# An antibody Fv against an antibiotic biosynthesis monooxygenase from Derxia

Let's begin with a proline. It sits in a loop just past the end of a helix, and its ring offers a small, rigid, nonpolar surface. It belongs to our target, an antibiotic biosynthesis monooxygenase from Derxia, or possibly one domain of it. Every structure and effect on binding you will meet here is computed, and none is measured.

Here is the target: MQMLATATTVFPPGSLARAPYRPLPSATFPFPTPEPTPVSATFIFIGHGIETSAHAFEDEIAVAARGLPGYLGEQSWGNPATGLAARVIYWESAEALDALMRHPAQYAAEAAQGRELDGYRVVVAEVADLGDVGPLSRGGALL

And here is our starting antibody Fv: VH: EVKLEESGGGLVQPGGSMKLSCAASGFRFRYHVMDWVRQSPEKGLEWVAEINSEMQNYAIHYAESVKGRFTVSRDDSKSSVYLQMNSLRAEDTGIYYCSGNNFAYWGQGTLVTVSA VL: QVVLTQSPGIMSASPGEKVTITCSASSSVSLMYWFQQKPGTSPKLWIYSTDILASGVPARFRGSGSGTSYSLTISRMEAEDAATYYCQQLTSYPFTFGGGTKLEIK

The predicted pose of the binder on its target:
Amino acid sequence: MQMLATATTVFPPGSLARAPYRPLPSATFPFPTPEPTPVSATFIFIGHGIETSAHAFEDEIAVAARGLPGYLGEQSWGNPATGLAARVIYWESAEALDALMRHPAQYAAEAAQGRELDGYRVVVAEVADLGDVGPLSRGGALL
Amino acid sequence: EVKLEESGGGLVQPGGSMKLSCAASGFRFRYHVMDWVRQSPEKGLEWVAEINSEMQNYAIHYAESVKGRFTVSRDDSKSSVYLQMNSLRAEDTGIYYCSGNNFAYWGQGTLVTVSA
Amino acid sequence: QVVLTQSPGIMSASPGEKVTITCSASSSVSLMYWFQQKPGTSPKLWIYSTDILASGVPARFRGSGSGTSYSLTISRMEAEDAATYYCQQLTSYPFTFGGGTKLEIK
Repeated sequence: MQMLATATTVFPPGSLARAPYRPLPSATFPFPTPEPTPVSATFIFIGHGIETSAHAFEDEIAVAARGLPGYLGEQSWGNPATGLAARVIYWESAEALDALMRHPAQYAAEAAQGRELDGYRVVVAEVADLGDVGPLSRGGALL
Repeated sequence: EVKLEESGGGLVQPGGSMKLSCAASGFRFRYHVMDWVRQSPEKGLEWVAEINSEMQNYAIHYAESVKGRFTVSRDDSKSSVYLQMNSLRAEDTGIYYCSGNNFAYWGQGTLVTVSA
Repeated sequence: QVVLTQSPGIMSASPGEKVTITCSASSSVSLMYWFQQKPGTSPKLWIYSTDILASGVPARFRGSGSGTSYSLTISRMEAEDAATYYCQQLTSYPFTFGGGTKLEIK
């Protein structure tokens, strides 16, 4: 079964190299192995009907994600008036995210589109600076 | 290279206290949930406690057997996690491991012996 | 809490033999995790999310199962596979481990 990431924007590694760079001075010091680029995956749900909300599918995906190596955290938001639910989940790498994209909870949300869900989308993006690229500022005022 | 190094174990009398430390390096510590797991011949592997990252509001969970006696904490500026153990019992004896990245990373463990 | 029961507790296998270790949960869990531990070392994550091999784990290992019944299979036993294997669930607190299966080489 293949991933249904319909708007995936995973840039090739070379297209995002913008840091100032000074060539390594000698062959006795090999280049450091680059760290994997962090990614975010934004899961967007629009619920259908009153009985089943998008929250059930969102919750199952969130539970699955929190149990996987490479999970870095999450933020969520929504609009109750439209039935929108969204959750961004941060990952150490695209490879780590792949385990979630193959998870039964993710496939269940895909299968629910056109039935329990009016919309389901996953947007994947590289994170240029994990400290500066967050979905929402928490500021320590969370309640 | 990922490293987790536990310290602070040793011999302690029943009813005593002990604080374990775990120093982390080689990964994005401040974003990871961290766990304590212990191992003994009698009980095998036993999850003890977890402390979540700042993004998850530092949420904490404990095994029932240690709740009220143990306190987990973390210091992100030092990439360290701690386990304060009070009112120690013989059944708390074991090797204590620090673990991260949803149990993908493990330290070498520190031995805690609770004996009269 | 979810009790994980591993079977067998101890087993021996000859090189090249197929090995199956089982883990039974007292209530349904969504995924199973497996650890390998050799004497004098800490546990190593071996299989996560039921069927995904951790980095560096040989392809002869396989995880499978659902609900309350999970297994770790070695298609052909090698001497270095002798170790104790533990299952773990992360579905609900407390995160319980199985009692372990000690696998010995004949």

Numbering runs sequentially along each chain, with no antibody scheme applied. Binder residues are marked heavy-chain or light-chain, and all others are the target's.

Our proline is Pro69, and both antibody chains close around it and nearby Gly67. To one side, heavy-chain CDR-H1 meets Leu72 and Glu92, while CDR-H2 lies over the strand carrying Gly73 and Glu74. Each trial mutates the best design so far and is judged against it.

## Trial 1: heavy-chain Ala104Glu

For the heavy-chain Ala104Glu variant, the interface with the target is predicted to bind far worse. This CDR-H3 alanine rests against Pro69, and with glutamate the complex has no reliable placement. A proline ring offers nothing to compensate a carboxylate, so the charge is probably unwelcome. We keep alanine.

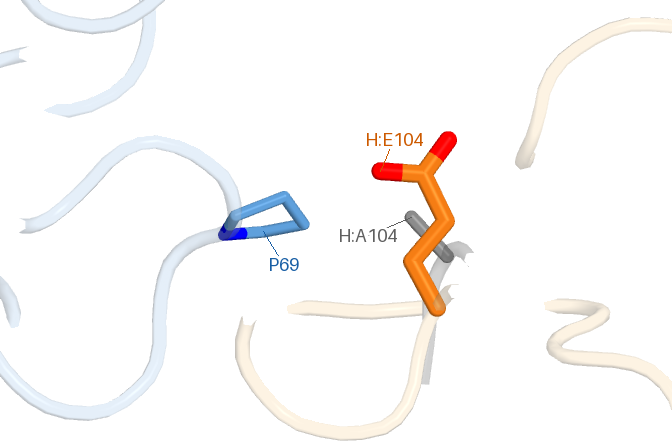
Heavy-chain Ala104Glu beside Pro69, with the old side chain gray, the new one orange and target residues blue. The close-ups each come from a single predicted structure, whose polar contacts are dashed; the description keeps to bonds found in a majority of the models.

## Trial 2: light-chain Leu90Phe

Set light-chain Leu90Phe against the best design so far, and the predicted advantage goes heavily to the existing design. The CDR-L3 leucine lies against Gly67, whose lack of a side chain lets it approach the helix backbone. A rigid ring may not fit that space, though the variant's pose is too uncertain to tell. Leucine stays.

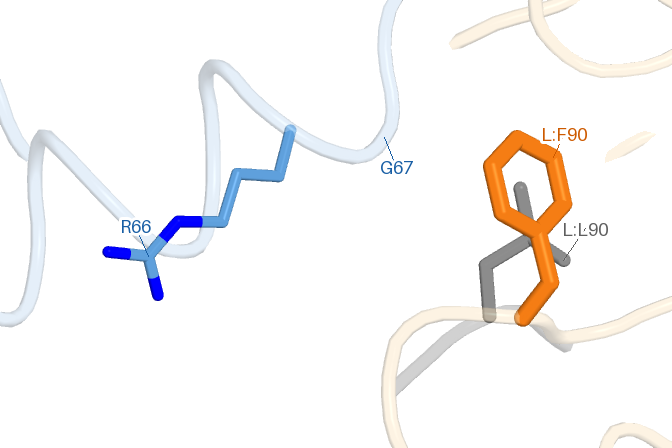
Light-chain Leu90Phe near Arg66 and Gly67, with the variant overlaid on the earlier design's pose.

## Trial 3: heavy-chain Arg28Trp/Met55Ala/Gln56Asn

With heavy-chain Arg28Trp/Met55Ala/Gln56Asn, computed affinity drops sharply. Look at what the originals do. Heavy-chain Arg28 forms salt bridges with Glu35 and Glu92 and hydrogen-bonds to the Pro36 backbone. Heavy-chain Met55 covers Gly73, Glu74 and Tyr90, and heavy-chain Gln56 bonds to the Glu74 backbone. We remove a charge and shorten two side chains at once, so the loss of a dependable pose has no single culprit. All three are dropped.

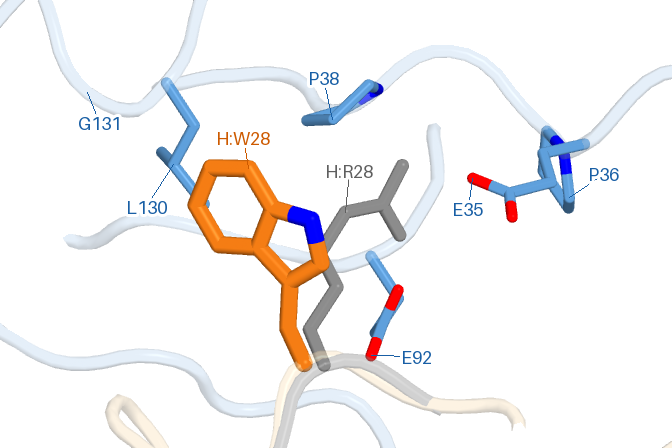
Heavy-chain Arg28Trp near Glu35, Pro36, Pro38 and Glu92, overlaid on the earlier design's pose.

## Trial 4: heavy-chain Tyr31Phe and light-chain Ser49Arg/Ile52Val

Heavy-chain Tyr31Phe with light-chain Ser49Arg/Ile52Val is likely a major setback. The tyrosine leans on Leu72 and Leu130, the isoleucine meets Ala99, and the serine only grazes Leu68. Two mutations trim contacting side chains, and the third puts a long cation beside a leucine. Any could explain why the model cannot settle the complex, and we keep none.

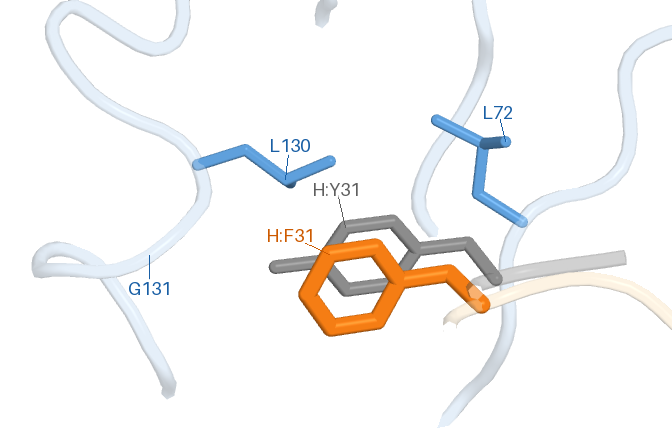
Heavy-chain Tyr31Phe near Leu72, Leu130 and Gly131, overlaid on the earlier design's pose.

## Trial 5: light-chain Tyr48His

For light-chain Tyr48His, the predicted outcome is a large loss of affinity. This framework tyrosine presses against Pro69, and electron-rich aromatic rings make good partners for proline. Histidine is smaller and more polar, so it presumably covers the proline less well. No trustworthy pose emerges, and tyrosine stays.

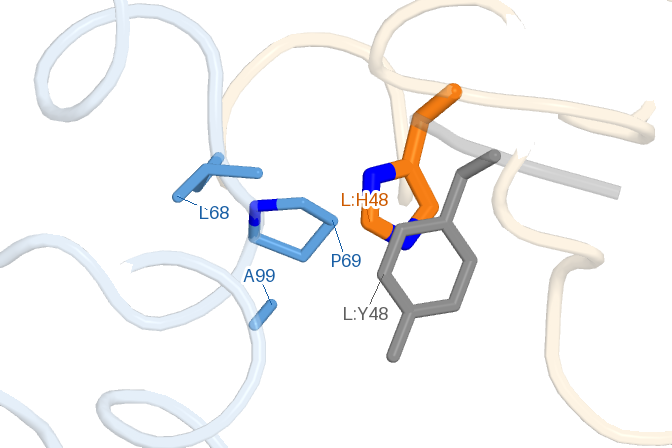
Light-chain Tyr48His with Leu68, Pro69 and Ala99.

## Trial 6: heavy-chain Met55Arg

The heavy-chain Met55Arg variant is predicted to bind better. Arginine keeps methionine's packing against Gly73, Glu74 and Tyr90, reaches Val133, and adds hydrogen bonds to the backbones of Leu72 and Leu130. It plausibly does two jobs, with a stem that packs and a tip that donates to carbonyls.

Elsewhere, Arg66 gains a salt bridge with heavy-chain Glu50, a hydrogen bond with heavy-chain Asn102 and contact with heavy-chain Val33. This becomes the best design so far.

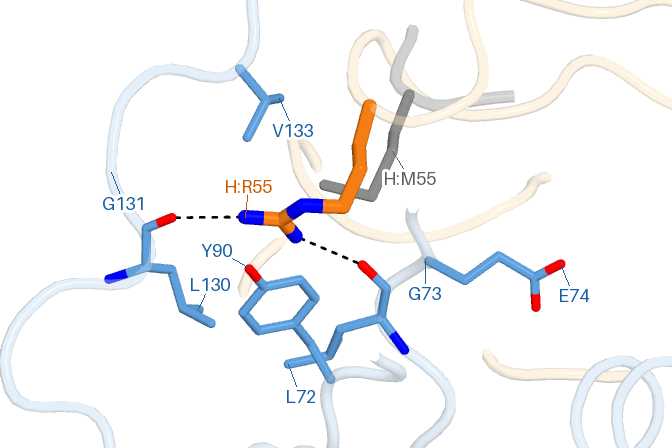
Heavy-chain Met55Arg among Leu72, Gly73, Glu74, Tyr90, Leu130 and Val133.

## Trial 7: heavy-chain Arg28Lys

Compare heavy-chain Arg28Lys with the best design so far, and the prediction strongly favors the existing design. The arginine lies against Pro38 and pairs with Glu92. Lysine preserves the charge, yet the pose becomes unreliable. I infer that the site needs the reach and flat, hydrogen-bonding shape of the guanidinium group. We keep arginine.

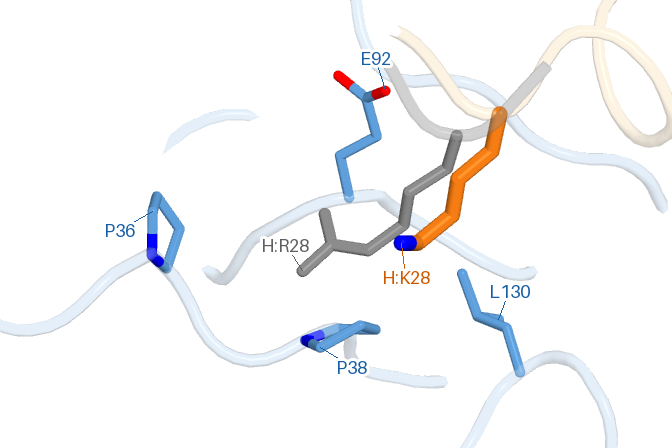
Heavy-chain Arg28Lys near Pro36, Pro38 and Glu92.

## Trial 8: heavy-chain Val33Lys/Gln56Met and light-chain Leu31Phe

With heavy-chain Val33Lys/Gln56Met and light-chain Leu31Phe, computed affinity rises. Where the CDR-L1 leucine touched His103, phenylalanine lies across Ala64, Gly67 and Leu68, a nonpolar patch suited to a flat ring. The methionine still covers Gly73 and Glu74 but gives up glutamine's backbone hydrogen bond. The lysine only brushes Arg66, which loses its recent bonds to heavy-chain Glu50 and Asn102.

So polar contacts disappear and the prediction still improves. The ring is a tempting explanation, but nothing isolates it. All three carry forward.

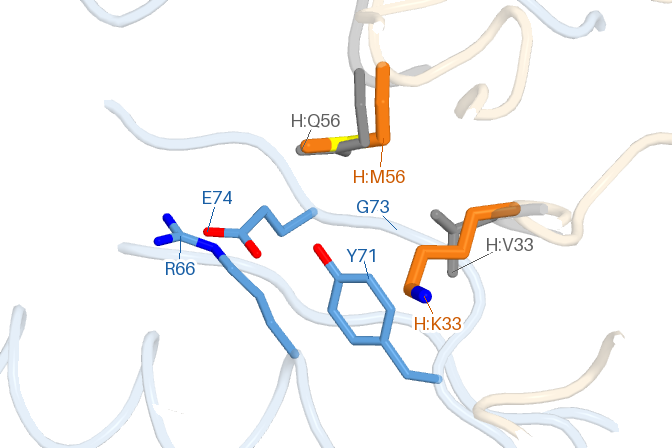
Heavy-chain Val33Lys/Gln56Met with Arg66, Tyr71, Gly73 and Glu74.

## Trial 9: heavy-chain Arg28His and light-chain Tyr33Asn/Ser49Lys/Leu90Trp

Heavy-chain Arg28His with light-chain Tyr33Asn/Ser49Lys/Leu90Trp is likely a long step backward. It replaces the arginine paired with Glu92 and a tyrosine that bonds to the Gly67 backbone and touches Pro69. It also adds charge near Leu68 and bulk against Gly67. No credible pose results. Heavy-chain 28 and light-chain 90 have each proved sensitive alone, but we cannot divide the blame, and all four go.

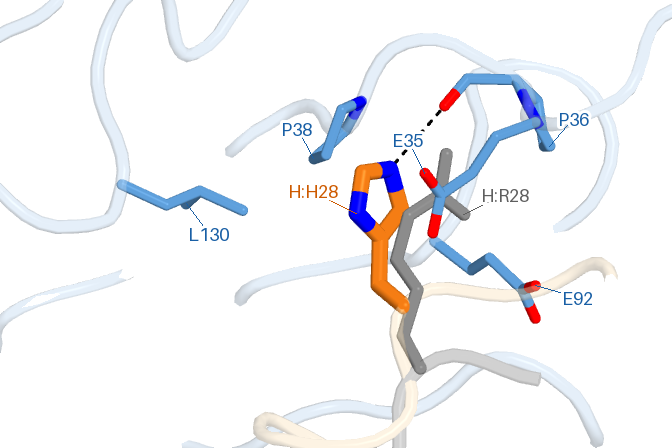
Heavy-chain Arg28His near Glu35, Pro36, Pro38 and Glu92.

## Trial 10: heavy-chain Glu54Lys

For heavy-chain Glu54Lys, the predicted outcome is essentially unchanged affinity. Both side chains in this CDR-H2 position touch Val133 and Gly134, and lysine adds a salt bridge with Asp132. Elsewhere, heavy-chain Arg28 regains the Pro36 backbone and heavy-chain Ala104 settles against Pro69. Why no benefit? Perhaps an ion pair on this loop barely repays the water it displaces. We leave glutamate in place.

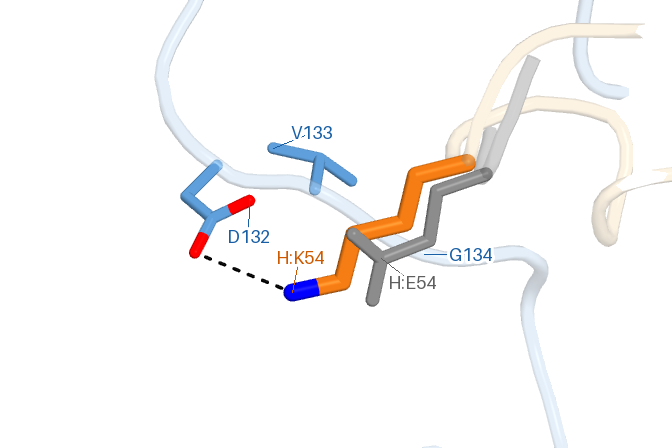
Heavy-chain Glu54Lys beside Asp132, Val133 and Gly134.

## Trial 11: heavy-chain Asn57Phe

The heavy-chain Asn57Phe variant is predicted to bind far worse. Neither side chain holds a lasting contact with the target, so the contacts don't explain this one. Asparagine may support the shape of CDR-H2, but that is a guess. It stays.

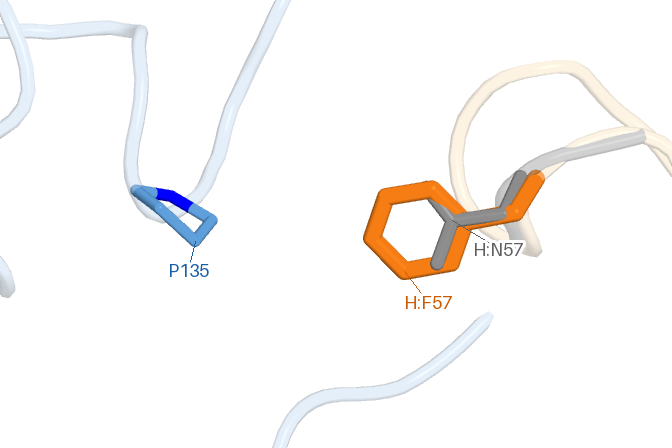
Heavy-chain Asn57Phe with Pro135.

## Trial 12: heavy-chain Glu54Lys/Ala104Thr and light-chain Thr91Ser

Heavy-chain Glu54Lys/Ala104Thr with light-chain Thr91Ser, against the best design so far, is a predicted tie. The lysine again pairs with Asp132 and now bonds to its backbone too. Threonine skims Pro69, much as alanine does in this design, and neither residue at light-chain 91 steadily meets the target. Heavy-chain 104 thus seems to accept a small neutral replacement. We adopt nothing.

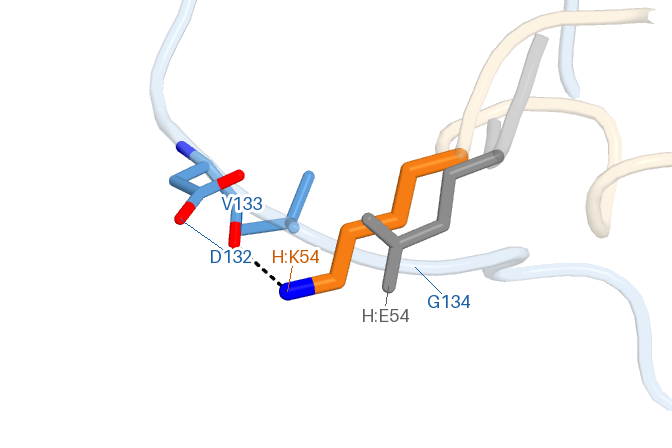
Heavy-chain Glu54Lys with the loop residues Asp132, Val133 and Gly134.

## Trial 13: heavy-chain Arg30Tyr and light-chain Tyr48Trp/Ser49Glu

With heavy-chain Arg30Tyr and light-chain Tyr48Trp/Ser49Glu, computed affinity falls steeply. The arginine has no persistent target contact to lose. Tryptophan enlarges the ring on Pro69, and glutamate brings charge near Leu68. Either might disturb that loop, but without a convincing pose we cannot tell. The set is discarded.

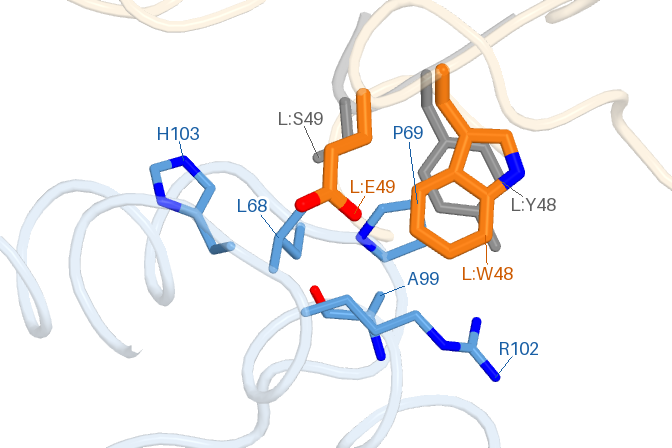
Light-chain Tyr48Trp/Ser49Glu near Leu68, Pro69, Ala99 and His103.

## Trial 14: light-chain Phe95Leu

Light-chain Phe95Leu is likely a wash. Neither residue in this CDR-L3 position engages the target consistently, and one hydrophobic side chain apparently substitutes for the other. We retain phenylalanine.

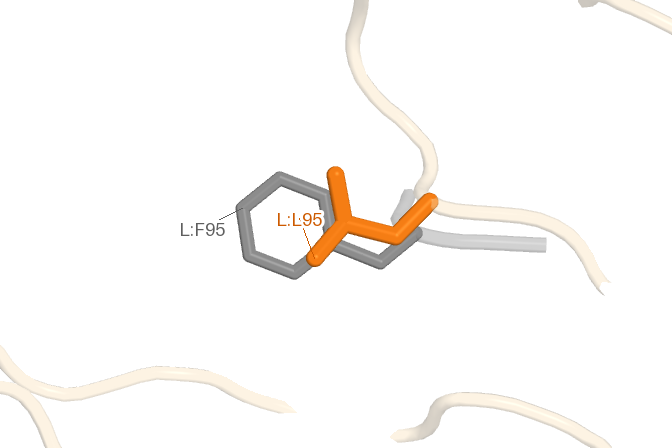
Light-chain Phe95Leu, with no target residue close enough to draw.

## Trial 15: heavy-chain Asn52Asp/Glu54Lys and light-chain Tyr33Met/Thr91Ser

For heavy-chain Asn52Asp/Glu54Lys with light-chain Tyr33Met/Thr91Ser, the predicted outcome is a gain of affinity. The aspartate, like the asparagine before it, makes no stable target contact. The lysine touches Val133 and Gly134, this time without the salt bridge. The methionine loses tyrosine's hydrogen bond and only brushes Gly67 and Pro69, while the serine just reaches Val63.

These contacts hardly explain a gain. Elsewhere, though, heavy-chain Lys33 now bonds to the Arg66 backbone and heavy-chain Ala104 rests on Pro69, suggesting a subtle reseating. We credit the combination and carry all four forward.

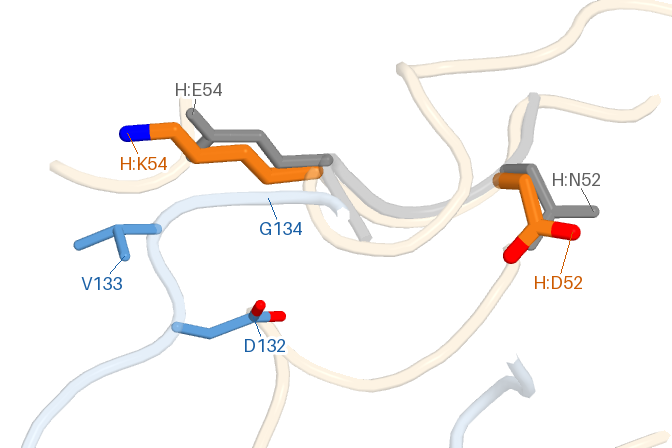
Heavy-chain Asn52Asp/Glu54Lys near Asp132, Val133 and Gly134.

## Trial 16: light-chain Ser30Tyr/Tyr48Lys/Ser49Asp

The light-chain Ser30Tyr/Tyr48Lys/Ser49Asp variant is predicted to bind far worse. Yet it adds contacts. The new tyrosine keeps serine's backbone bond to His103, hydrogen-bonds to Glu60 and touches Val63. Lysine still meets Pro69, and aspartate presses on Leu68 and Ala99, which serine only grazed. Placing charges against nonpolar surface, while removing the proline's aromatic partner, probably costs more than those contacts return. We keep none.

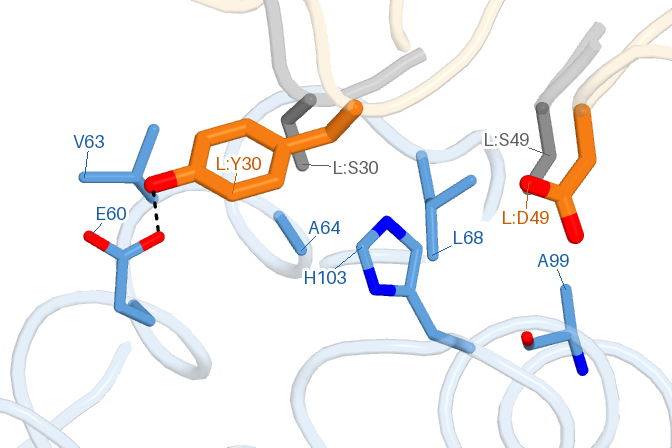
Light-chain Ser30Tyr/Ser49Asp with Glu60, Val63, Leu68, Ala99 and His103.

## Trial 17: heavy-chain Arg28Tyr/Tyr31Phe/Arg55Lys

Weigh heavy-chain Arg28Tyr/Tyr31Phe/Arg55Lys against the best design so far, and the existing design has a wide predicted lead. The variant gives up the arginine at Glu92, the hydroxyl of the ring touching Leu72 and Gly131, and the arginine bonded to the Leu72 backbone. Its placement is uncertain. Losing heavy-chain Arg28 could suffice, so we learn little about the other two, and all are dropped.

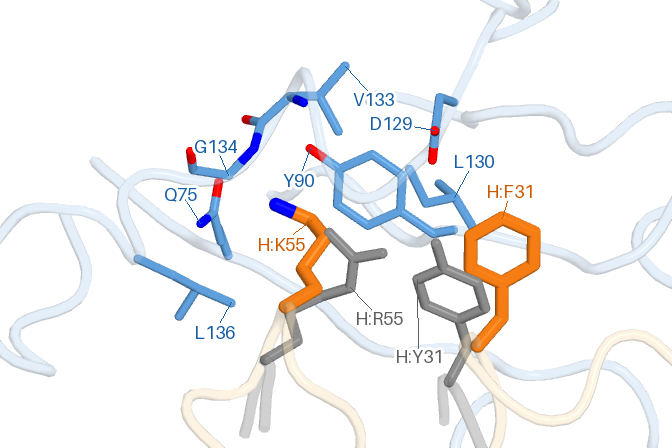
Heavy-chain Tyr31Phe/Arg55Lys near Tyr90, Leu130, Val133 and Gly134.

## The overall best design

The overall best comes from trial 15. It carries heavy-chain Val33Lys/Asn52Asp/Glu54Lys/Met55Arg/Gln56Met and light-chain Leu31Phe/Tyr33Met/Thr91Ser. Its interface is confidently modelled, and it is predicted to bind far better than our starting point.

Here is its sequence: VH: EVKLEESGGGLVQPGGSMKLSCAASGFRFRYHKMDWVRQSPEKGLEWVAEIDSKRMNYAIHYAESVKGRFTVSRDDSKSSVYLQMNSLRAEDTGIYYCSGNNFAYWGQGTLVTVSA VL: QVVLTQSPGIMSASPGEKVTITCSASSSVSFMMWFQQKPGTSPKLWIYSTDILASGVPARFRGSGSGTSYSLTISRMEAEDAATYYCQQLSSYPFTFGGGTKLEIK

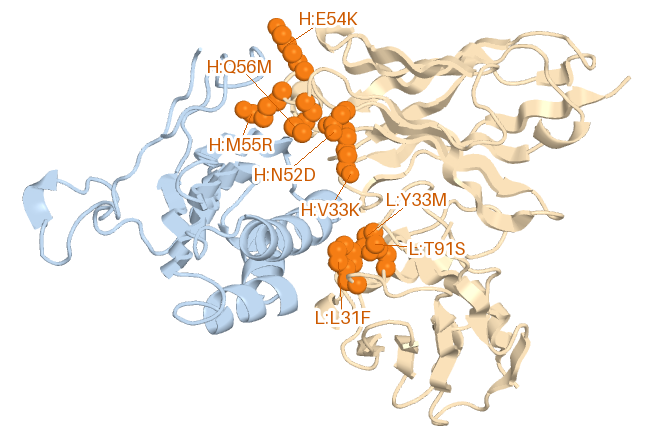
The whole final complex, with the target pale blue, the binder pale orange and side chains that differ from the start as orange spheres.

## What this target wants from a binder

Come back to Pro69. The predictions favor surrounding it with light-chain Tyr48 and a small neutral residue at heavy-chain 104, while heavy-chain Asn101 and Asn102 hydrogen-bond to the neighboring backbone. At Gly67 they favor leucine at light-chain 90. Phenylalanine at light-chain 31 fits the same patch, although its support comes from a combination.

On the other side, they favor heavy-chain Arg28 against Glu92, alongside heavy-chain Tyr31 and His32 on Leu72. They also favor arginine at heavy-chain 55, packing along the strand and bonding to its backbone. That is the one gain we can assign to a single mutation.

The predictions discourage replacing heavy-chain Arg28 even with lysine, exchanging light-chain Tyr48, or putting phenylalanine at light-chain 90 or heavy-chain 57. Charge at heavy-chain 104 fares poorly, as does every combination with a charge at light-chain 49, and a salt bridge to Asp132 earns nothing alone. Overall, they favor uncharged, close-fitting side chains around the proline and well-placed arginines where the target offers carboxylates and backbone carbonyls.